The target was a bacterial ArsR family transcriptional regulator.

Target sequence: MDQVEVFKALSNKTRLMILQWLKEPELHFPPQDRDMKEVGVCVGQIHCKAQLTQSTISEYLSILQRSGLIESTRIGQWTYYKRNEAACLEFKQLIETSI

Starting nanobody, numbered sequentially along the chain: EVQLVESGGGVVQPGGSLRLSCAASGFTISDYAMYWYRQAAGIERELIASITSSGRTHYVDSVKGRFTISRDNSENTMYLQMNSLRAEDTGLYYCATGLRIGPTSKAVWGQGTLVTVSS

A model of the two together, with the target as the first chain:
């Protein structure tokens, strides 16, 4: 885990909110075709909820993914994002023991 | 035509049980996540349970241990077994899924089935 990249990824209100929505996605997003926890939330739903431009949301998702906090899955021409639970656990443990 | 039709609602005493059904037509549920929502009067519709295409389940805290979601792909039907019912479980119960229609995902809802828990 690159600790500085993780802190940078979360130092934005919307990126922090996206990660929080993906923790319990079925409470934050309407029904979709694929399971939100096993496959992830489709990018169109994240864009719609965030109410920002598609290019901005794509950039934010890229930042979160490069930090390791979220993963993508492509099914056909559609992309879904979910939390990397192992990475999120590692970050939680870092906070608890080192900060 | 894609449809979801709920049934099994009714009036029941506190502590009682009901089994809701959600029959799907116009598509096959086997590849889809399926969801139960409920709506009490004057409140937004809330998720209560979901089941993945592989059969893994999720429940909100208020129904854990009392409600069981299941699916029968051979009957193209999803179920919600509701036990130990309480007055706050009163509401309109909807099943739902999402379909991909062109470039978008669109939620599909049933019409709802009413559950009333009262003495």
């Amino acid at each position: 885990m690159d600790q500085v990249e993780v802190f940078k990824a979360l130092s934005n209100k919307t990126r922090l909110m996206i990660l929080q929505w993906l923790k319990e996605p079925e409470l934050h997003f309407p029904p979709q075709d694929r399971d939100m926890k096993e496959v992830g939330v489709c990018v169109g739903q994240i864009h719609c909820k965030a109410q920002l431009t598609q290019s901005t949301i794509s950039e934010y998702l890229s930042i979160l993914q490069r930090s390791g906090l979220i993963e993508s899955t492509r099914i056909g021409q559609w992309t879904y994002y979910k939390r990397n639970e192992a990475a999120c656990l590692e970050f939680k443990q870092l906070i608890e023991t080192s900060i | 035509e894609v449809q979801l039709v709920e049934s099994g609602g009714g009036v029941v005493q506190p502590g009682g049980s009901l089994r809701l059904s959600c029959a799907a037509s116009g598509f096959t549920i086997s590849d889809y996540a399926m969801y139960w929502y409920r709506q009490a009067a004057g409140i937004e519709r809330e998720l209560i349970a979901s089941i993945t295409s592989s059969g893994r389940t999720h429940y909100v805290d208020s129904v854990k241990g009392r409600f069981t979601i299941s699916r029968d792909n051979s009957e193209n039907t999803m179920y919600l077994q509701m036990n130990s019912l309480r007055a706050e479980d009163t509401g309109l119960y909807y099943c739902a899924t999402g379909l991909r229609i062109g470039p978008t995902s669109k939620a599909v809802w049933g019409q709802g089935t009413l559950v009333t828990v009262s003495s």

All structures were computed, and each effect described rests on how a predicted interface was rated, not on a measurement.

## Variant 1: Gly98→Asn

Gly98, in the binder's CDR3, made a backbone-to-backbone hydrogen bond with target Asp33. Upon Gly98→Asn, the complex was predicted to form far less readily than with the starting design, which remained the parent (the best design so far). No reliable pose emerged. Glycine probably allowed a close approach of the two backbones that left little room for a side chain.

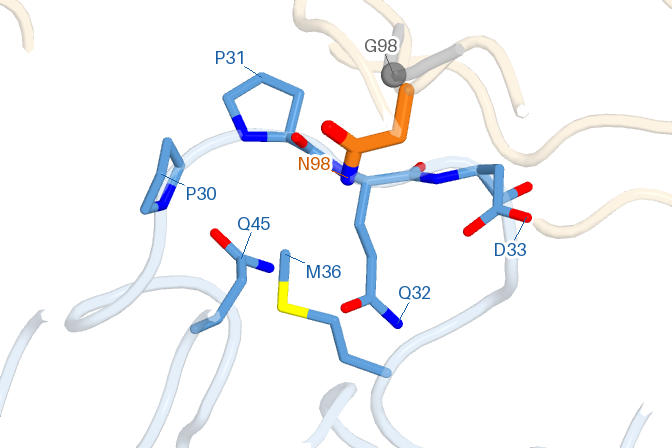
Gly98→Asn overlaid on the parent's pose near target Pro31, Gln32 and Asp33, with the old residue gray, the new one orange and target residues blue. Dashes in these pictures mark polar contacts in a single prediction; the description keeps to bonds found in a majority of the models.

## Variant 2: Arg100→Pro/Gly102→Lys/Ser105→Lys

In CDR3, Arg100 lay against target Asp33 and Trp78, Gly102 grazed Trp78, and Ser105 grazed target Pro31, Gln32, Asp33 and Cys42. With the three replacements, the nanobody ranked far below the parent in predicted binding. Its position on the target became uncertain. Lost arginine contacts or an altered loop shape could have been responsible, but the effects could not be separated.

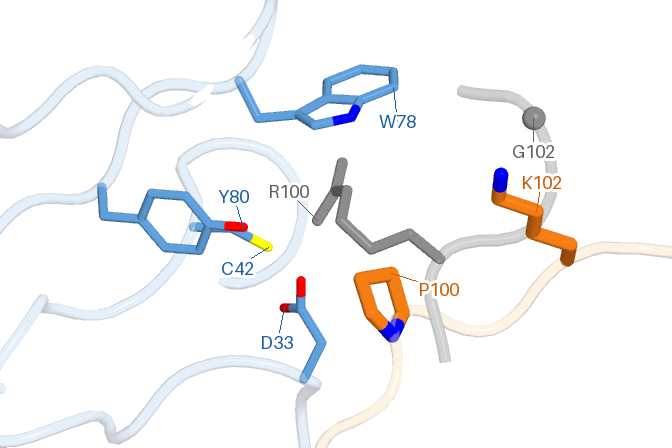
Arg100→Pro/Gly102→Lys overlaid on the parent's pose, with target Asp33, Cys42, Trp78 and Tyr80.

## Variant 3: Ser105→Tyr

Binder Ser105, in light contact with target Pro31, Gln32, Asp33 and Cys42, was here replaced alone. Ser105→Tyr left the nanobody a weaker predicted binder than the parent. Its contacts could not be assigned with confidence, although an aromatic ring may have been too bulky beside this target loop.

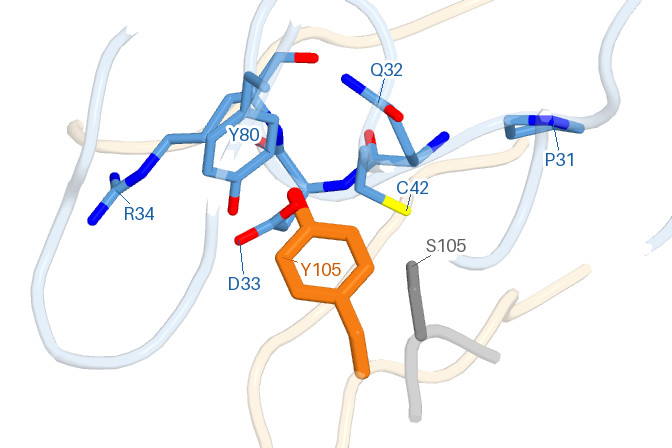
Ser105→Tyr overlaid on the parent's pose, with target Pro31 to Arg34, Cys42 and Tyr80.

## Variant 4: Gly102→Leu

Gly102 of CDR3 only brushed target Trp78. Carrying Gly102→Leu, the nanobody was greatly impaired in predicted binding relative to the parent. No dependable pose was obtained. So marginal a contact did not explain the loss; the loop may instead have needed a backbone conformation that glycine adopts easily.

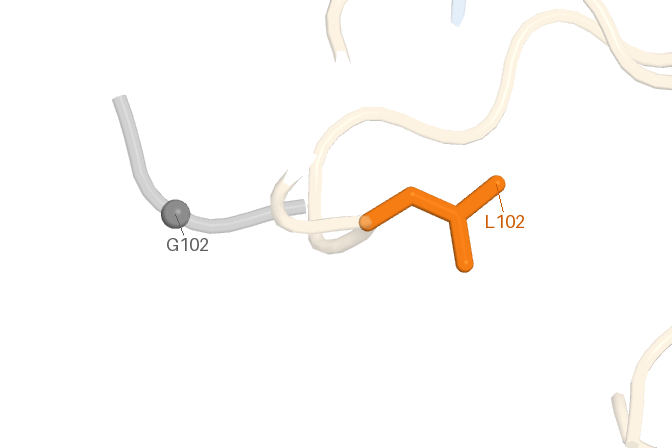
Gly102→Leu overlaid on the parent's pose, with no target residue near enough to be drawn.

## Variant 5: Ala33→Tyr

Ala33, in the binder's CDR1, shared a main-chain hydrogen bond with target Asp33. Upon Ala33→Tyr, the complex was expected to form much less readily. The binder could not be placed reliably. A large ring at a point where the backbones met would plausibly have forced them apart.

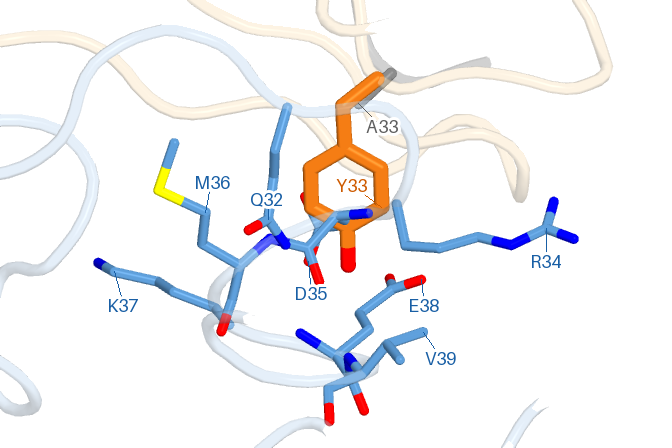
Ala33→Tyr overlaid on the parent's pose, with target Gln32 and Arg34 to Val39.

## Variant 6: Tyr35→Phe

Tyr35 of CDR1 rested against target Glu26, Pro31 and Met36 and hydrogen-bonded to the backbone of target Gln32. With Tyr35→Phe, the design was predicted to rank far below the parent as a binder. The modelled arrangement was unreliable. Because only the hydroxyl was removed, its polar interactions probably mattered in this parent.

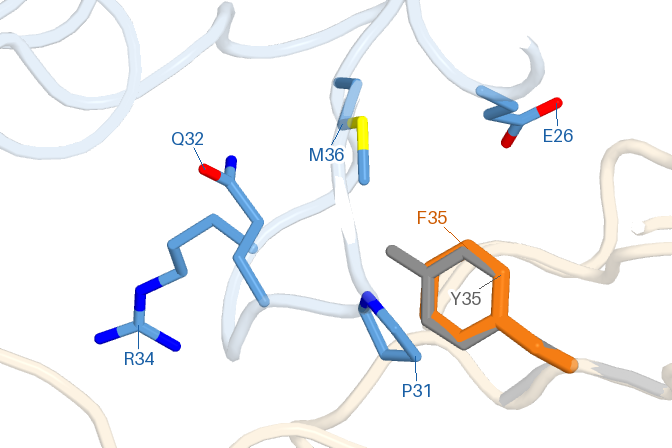
Tyr35→Phe overlaid on the parent's pose, with target Glu26, Pro31, Gln32 and Met36.

## Variant 7: Thr52→Arg

Thr52, in CDR2, touched target Asp35 and Glu38. Thr52→Arg made the nanobody a stronger predicted binder, and this variant became the parent.

Arg52 formed salt bridges with target Glu26 and Asp35 and lay against Glu38 and the like-charged Lys37. Binder Leu47 gained contact with target Leu27, binder Ser105 with target Asp33, and binder Arg100 hydrogen-bonded to target Tyr80. These gains apparently outweighed losses in CDR1, where Tyr32 no longer packed against target Asp33 and both Ala33 and Tyr35 lost their hydrogen bonds to the target backbone. The bond to target Gln32 was therefore dispensable in this setting.

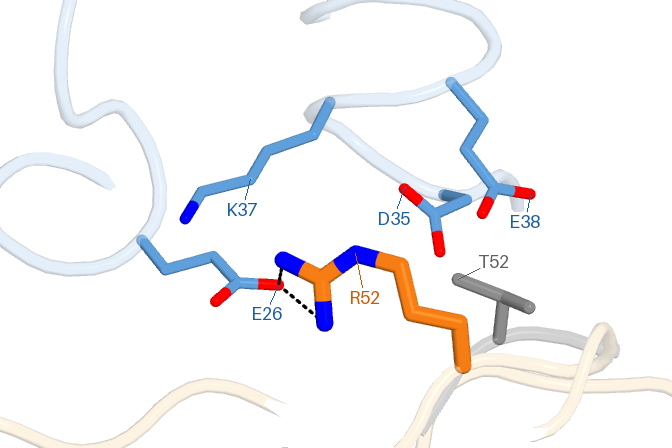
Thr52→Arg with target Glu26, Asp35, Lys37 and Glu38.

## Variant 8: Arg100→Ser

In the new parent, binder Arg100 contacted target Trp78, formed a salt bridge with Asp33 and hydrogen-bonded to Tyr80. Carrying Arg100→Ser, the design was severely impaired in computed binding. No trustworthy pose resulted. Serine, short and neutral, presumably could neither pair with the carboxylate as arginine had nor reach the aromatic residues.

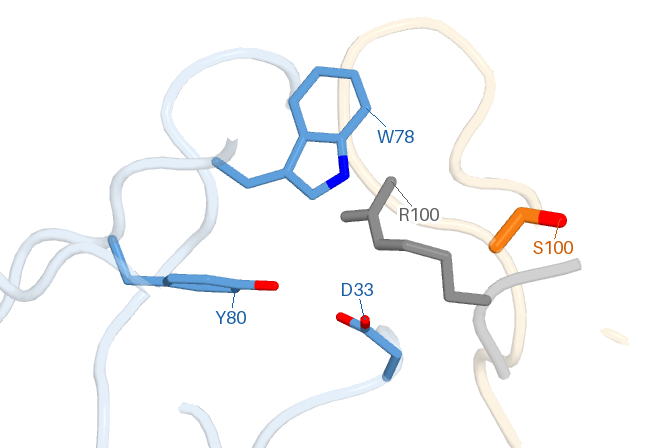
Arg100→Ser with target Asp33, Trp78 and Tyr80.

## Variant 9: Gly98→Asn

This replacement recurred in the Arg52 parent, where binder Gly98 only skimmed target Pro31, Gln32 and Asp33. Upon Gly98→Asn, the complex was again predicted to form far less readily, and its geometry was uncertain. Since this parent lacked the Gly98 hydrogen bond, crowding or loop distortion was a likelier cause than loss of that bond.

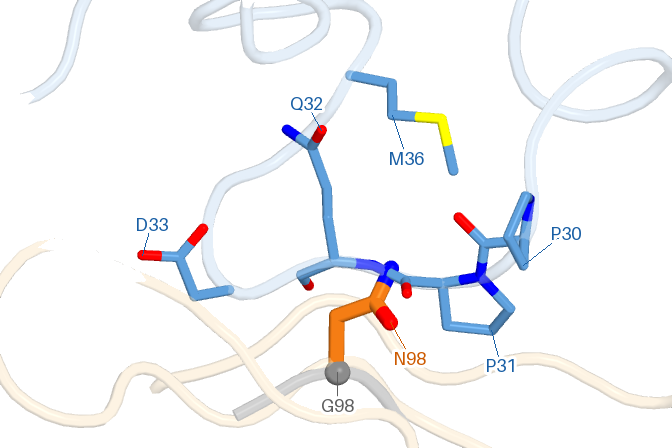
Gly98→Asn overlaid on the parent's pose, with target Pro30 to Asp33 and Met36.

## Variant 10: Arg52→Glu/Pro103→Leu

Binder Arg52 paired with target Glu26 and Asp35 close to Lys37, while Pro103 in CDR3 grazed target Trp78. With both replacements, the design ranked above the parent in predicted binding and was carried forward.

The pose shifted. Glu52 formed a salt bridge with target Arg34 and a hydrogen bond to the Asp35 backbone, although it lay near the like-charged Glu38. Leu103 made only glancing contacts. Binder Tyr32 and Ala33 recovered their interactions with target Asp33, whereas binder Tyr35 and Leu47 lost their packing against target Glu26. This mixed-charge loop seemed able to accommodate either charge at position 52, but neither replacement could be credited alone.

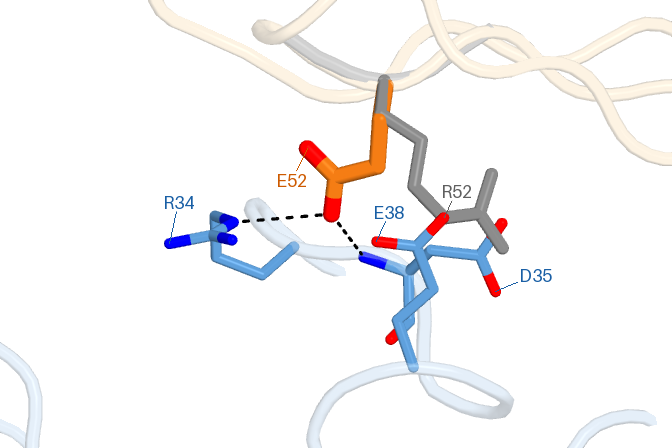
Arg52→Glu with target Arg34, Asp35 and Glu38, the earlier binder overlaid on the new pose.

## Variant 11: His58→Tyr/Arg100→Ala

His58 of CDR2 hydrogen-bonded to target Glu38, and binder Arg100 retained its salt bridge with target Asp33 and its contact with Trp78. The two replacements left the nanobody a much weaker predicted binder, without a well-defined pose. Truncating the arginine could have sufficed, as in variant 8, so the effect of Tyr58 remained unknown.

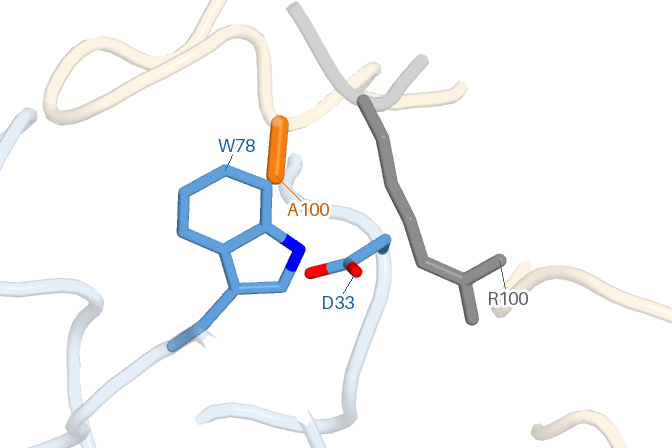
Arg100→Ala with target Asp33 and Trp78.

## Variant 12: Ala33→Ser/Arg100→Ser/Ser105→Gly

All three binder residues engaged target Asp33: Ala33 and Ser105 through hydrogen bonds, and Arg100 through a salt bridge. Carrying the replacements, the nanobody was heavily impaired in expected binding relative to the parent. New contacts could not be established. Removing two side chains that held target Asp33 was a plausible cause, though their shares were unresolved.

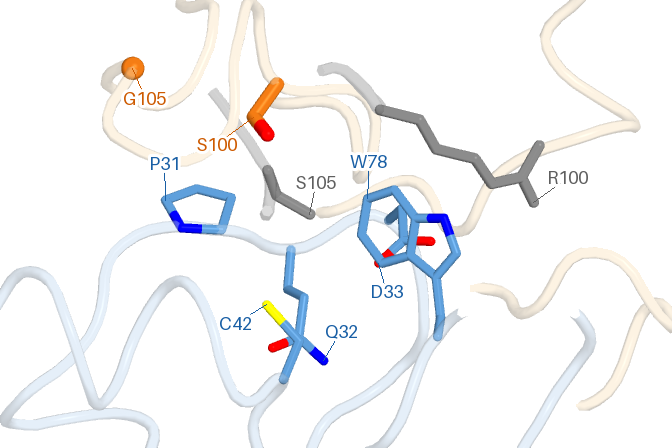
Arg100→Ser/Ser105→Gly overlaid on the parent's pose, with target Pro31 to Asp33, Cys42 and Trp78.

## Variant 13: Gly98→Ser

In this parent, binder Gly98 again made its main-chain hydrogen bond with target Asp33. Upon Gly98→Ser, the complex was computed to form far less readily, and no convincing placement was found. That even serine was poorly tolerated suggested a need for glycine's minimal size or backbone freedom.

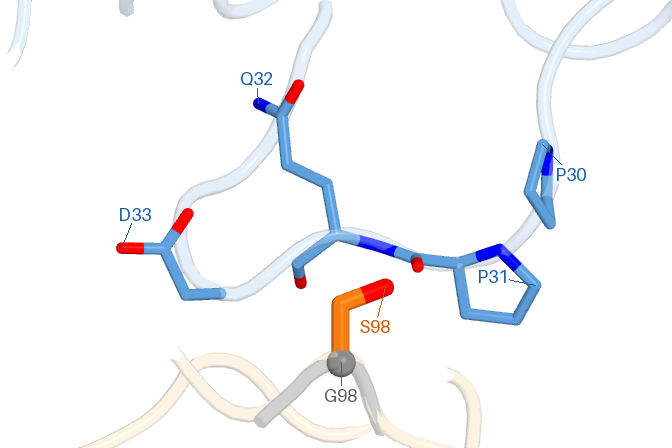
Gly98→Ser overlaid on the parent's pose, with target Pro30 to Asp33.

## Variant 14: His58→Arg

Binder His58 lay against target Glu38 and hydrogen-bonded to it. With His58→Arg, the design was predicted to rank above the parent as a binder, and took its place.

Arg58 formed salt bridges with target Glu26 and Asp35 while lying against Lys37. Binder Leu47 regained contact with target Glu26, and binder Ser105 lost a hydrogen bond to target Asp33. Pairing a long cationic side chain with two carboxylates probably outweighed repulsion from the lysine. Binder Arg52 had engaged the same acidic pair in variant 7.

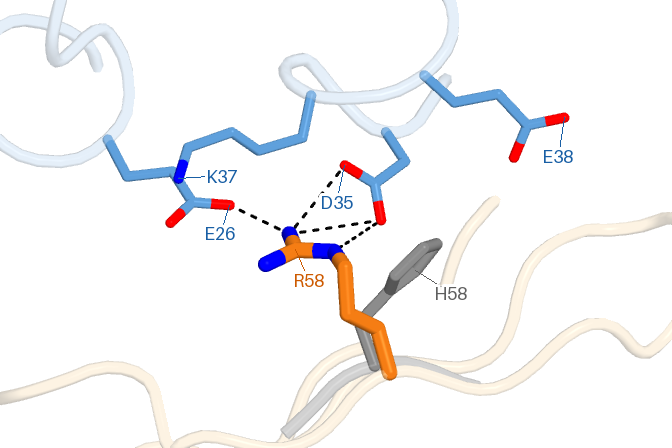
His58→Arg with target Glu26, Asp35, Lys37 and Glu38.

## Variant 15: Tyr32→Phe/Ser50→Lys/Leu103→Lys

Tyr32 of CDR1 contacted target Asp33, Ser50 of CDR2 hydrogen-bonded to target Asp35, and Leu103 of CDR3 brushed target Gly44 and Trp78. Together, the replacements left the nanobody a far weaker predicted binder.

Lys50 formed salt bridges with target Glu26 and Asp35, and Lys103 lay against target Trp78. However, Phe32 had no consistent contact, binder Ala33 and Tyr35 lost hydrogen bonds to the target backbone, and binder Glu52 came near the like-charged target Asp35. The added salt bridges apparently did not compensate for a poorer CDR1 fit, which could not be traced to one replacement.

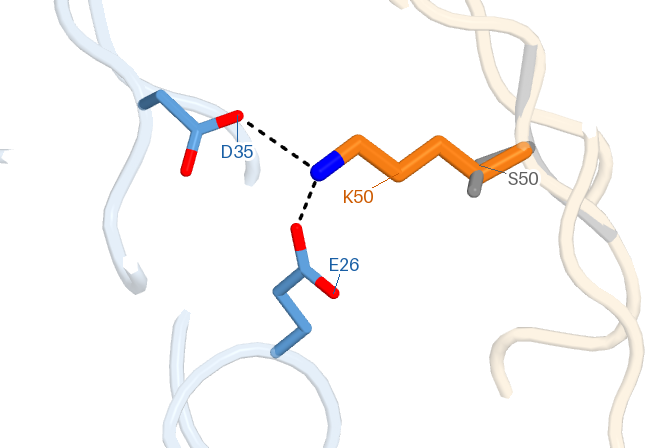
Ser50→Lys with target Glu26 and Asp35, the earlier binder overlaid on the new pose.

## Variant 16: Ala107→Val

Ala107 of CDR3 sat against target Pro31. Carrying Ala107→Val, the design was impaired in modelled binding relative to the parent. Valine touched both target Pro30 and Pro31, so the contacts alone did not explain the decline. Its branched side chain may have fitted less comfortably against the prolines.

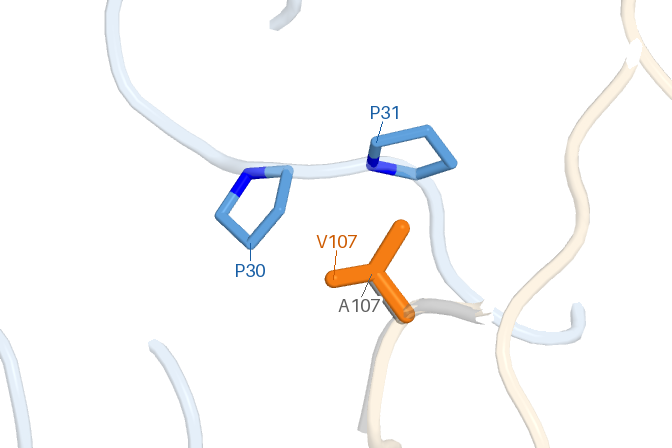
Ala107→Val with target Pro30 and Pro31.

## Variant 17: Glu52→Ser/Leu103→Pro/Thr104→Leu

Binder Glu52 paired with target Arg34 but lay near Glu38. In CDR3, Leu103 skimmed target Gly44 and Trp78, and Thr104 contacted Gly44. Upon the triple replacement, the complex was predicted to form more readily, and the variant became the parent.

Ser52 touched target Asp35 and hydrogen-bonded to Glu38, the restored Pro103 rested on target Trp78, and Leu104 reached Gln45 and Cys48 in a target helix. Binder Tyr35 regained target Glu26 and Met36, while binder Ser50 lost its bond to target Asp35. Relief of charge repulsion and added nonpolar packing may both have helped, but neither was tested alone.

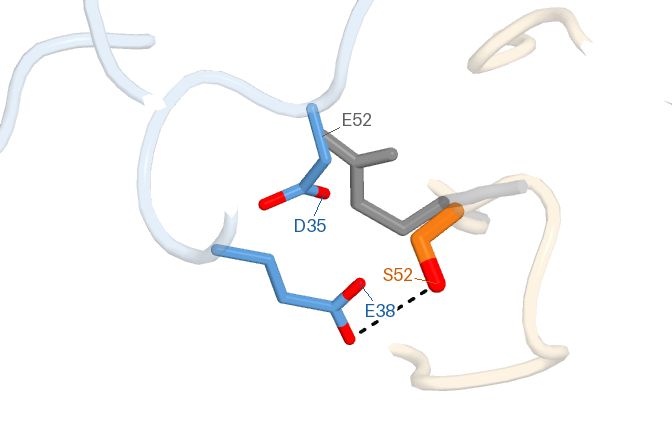
Glu52→Ser with target Asp35 and Glu38, the earlier binder overlaid on the new pose.

## Variant 18: Arg58→His/Gly98→Leu

Binder Arg58 bridged target Glu26 and Asp35, and binder Gly98 bonded to the backbone of target Asp33. With both replaced, the design ranked far below the parent in predicted binding. No secure pose was obtained. Both changes probably contributed, since one reversed the favorable replacement of variant 14 and the other added bulk where smaller side chains had fared badly.

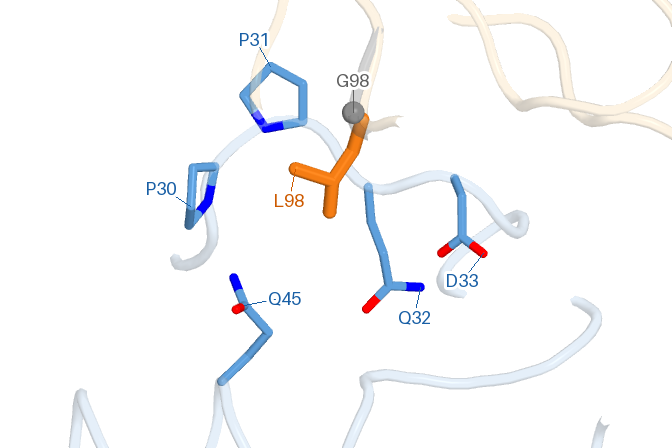
Gly98→Leu overlaid on the parent's pose, with target Pro30 to Asp33 and Gln45.

## Variant 19: Ala33→Asn/Arg58→Glu

Binder Ala33 bonded to the backbone of target Asp33 and touched Asp35, while binder Arg58 paired with target Glu26 and Asp35. The replacements left the nanobody a much weaker predicted binder.

Asn33 kept the backbone bond and contacted target Arg34 and Asp35, but Glu58 merely grazed target Lys37. Binder Tyr35 and Ser50 lost their interactions with target Glu26. Charge reversal beside the acidic pair seemed the likelier cause, although an effect of Asn33 was not excluded.

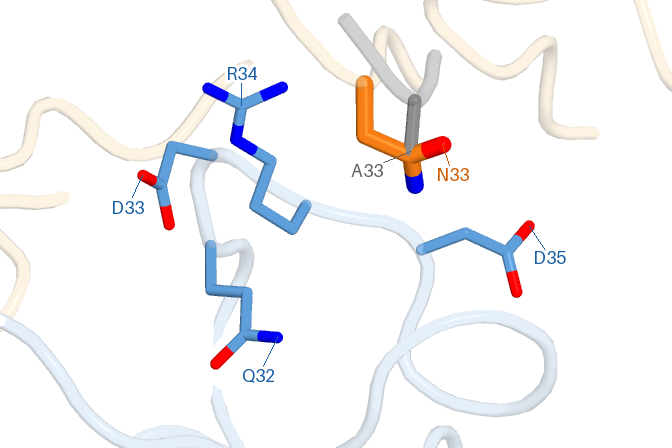
Ala33→Asn with target Gln32, Asp33, Arg34 and Asp35.

## Final design and interface preferences

Variant 17 was the best design overall. It differed from the start by Thr52→Ser/His58→Arg/Thr104→Leu, ranked far above it in predicted binding, and had a confidently modelled interface.

Final sequence: EVQLVESGGGVVQPGGSLRLSCAASGFTISDYAMYWYRQAAGIERELIASISSSGRTRYVDSVKGRFTISRDNSENTMYLQMNSLRAEDTGLYYCATGLRIGPLSKAVWGQGTLVTVSS

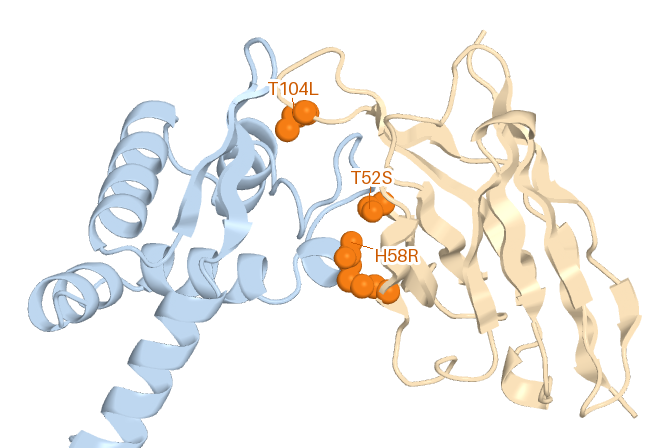
The final complex, with the target pale blue, the binder pale orange and side chains that differ from the start as orange spheres.

The predictions favored a close fit around the target loop from Pro31 to Glu38. Binder Tyr35, Tyr37, Ala96, Ala107 and Trp109 surrounded target Pro31 with aromatic and small nonpolar side chains, while binder Ala33 and Gly98 held the backbone of target Asp33. Two binder arginines supplied complementary charge: Arg100 for target Asp33, beside Trp78 and Tyr80, and Arg58 for target Glu26 and Asp35. Binder position 52 accepted varied polar residues, and the best combination placed serine there, with Pro103 and Leu104 providing nonpolar contacts.

The predictions disfavored replacing binder Gly98 or Arg100, adding bulk at binder positions 33, 102, 105 or 107, and removing the Tyr35 hydroxyl. Glutamate at 58 and lysine at 50 also appeared unfavorable, though each was seen only alongside other replacements. Additional salt bridges or packing did not by themselves ensure better predicted binding.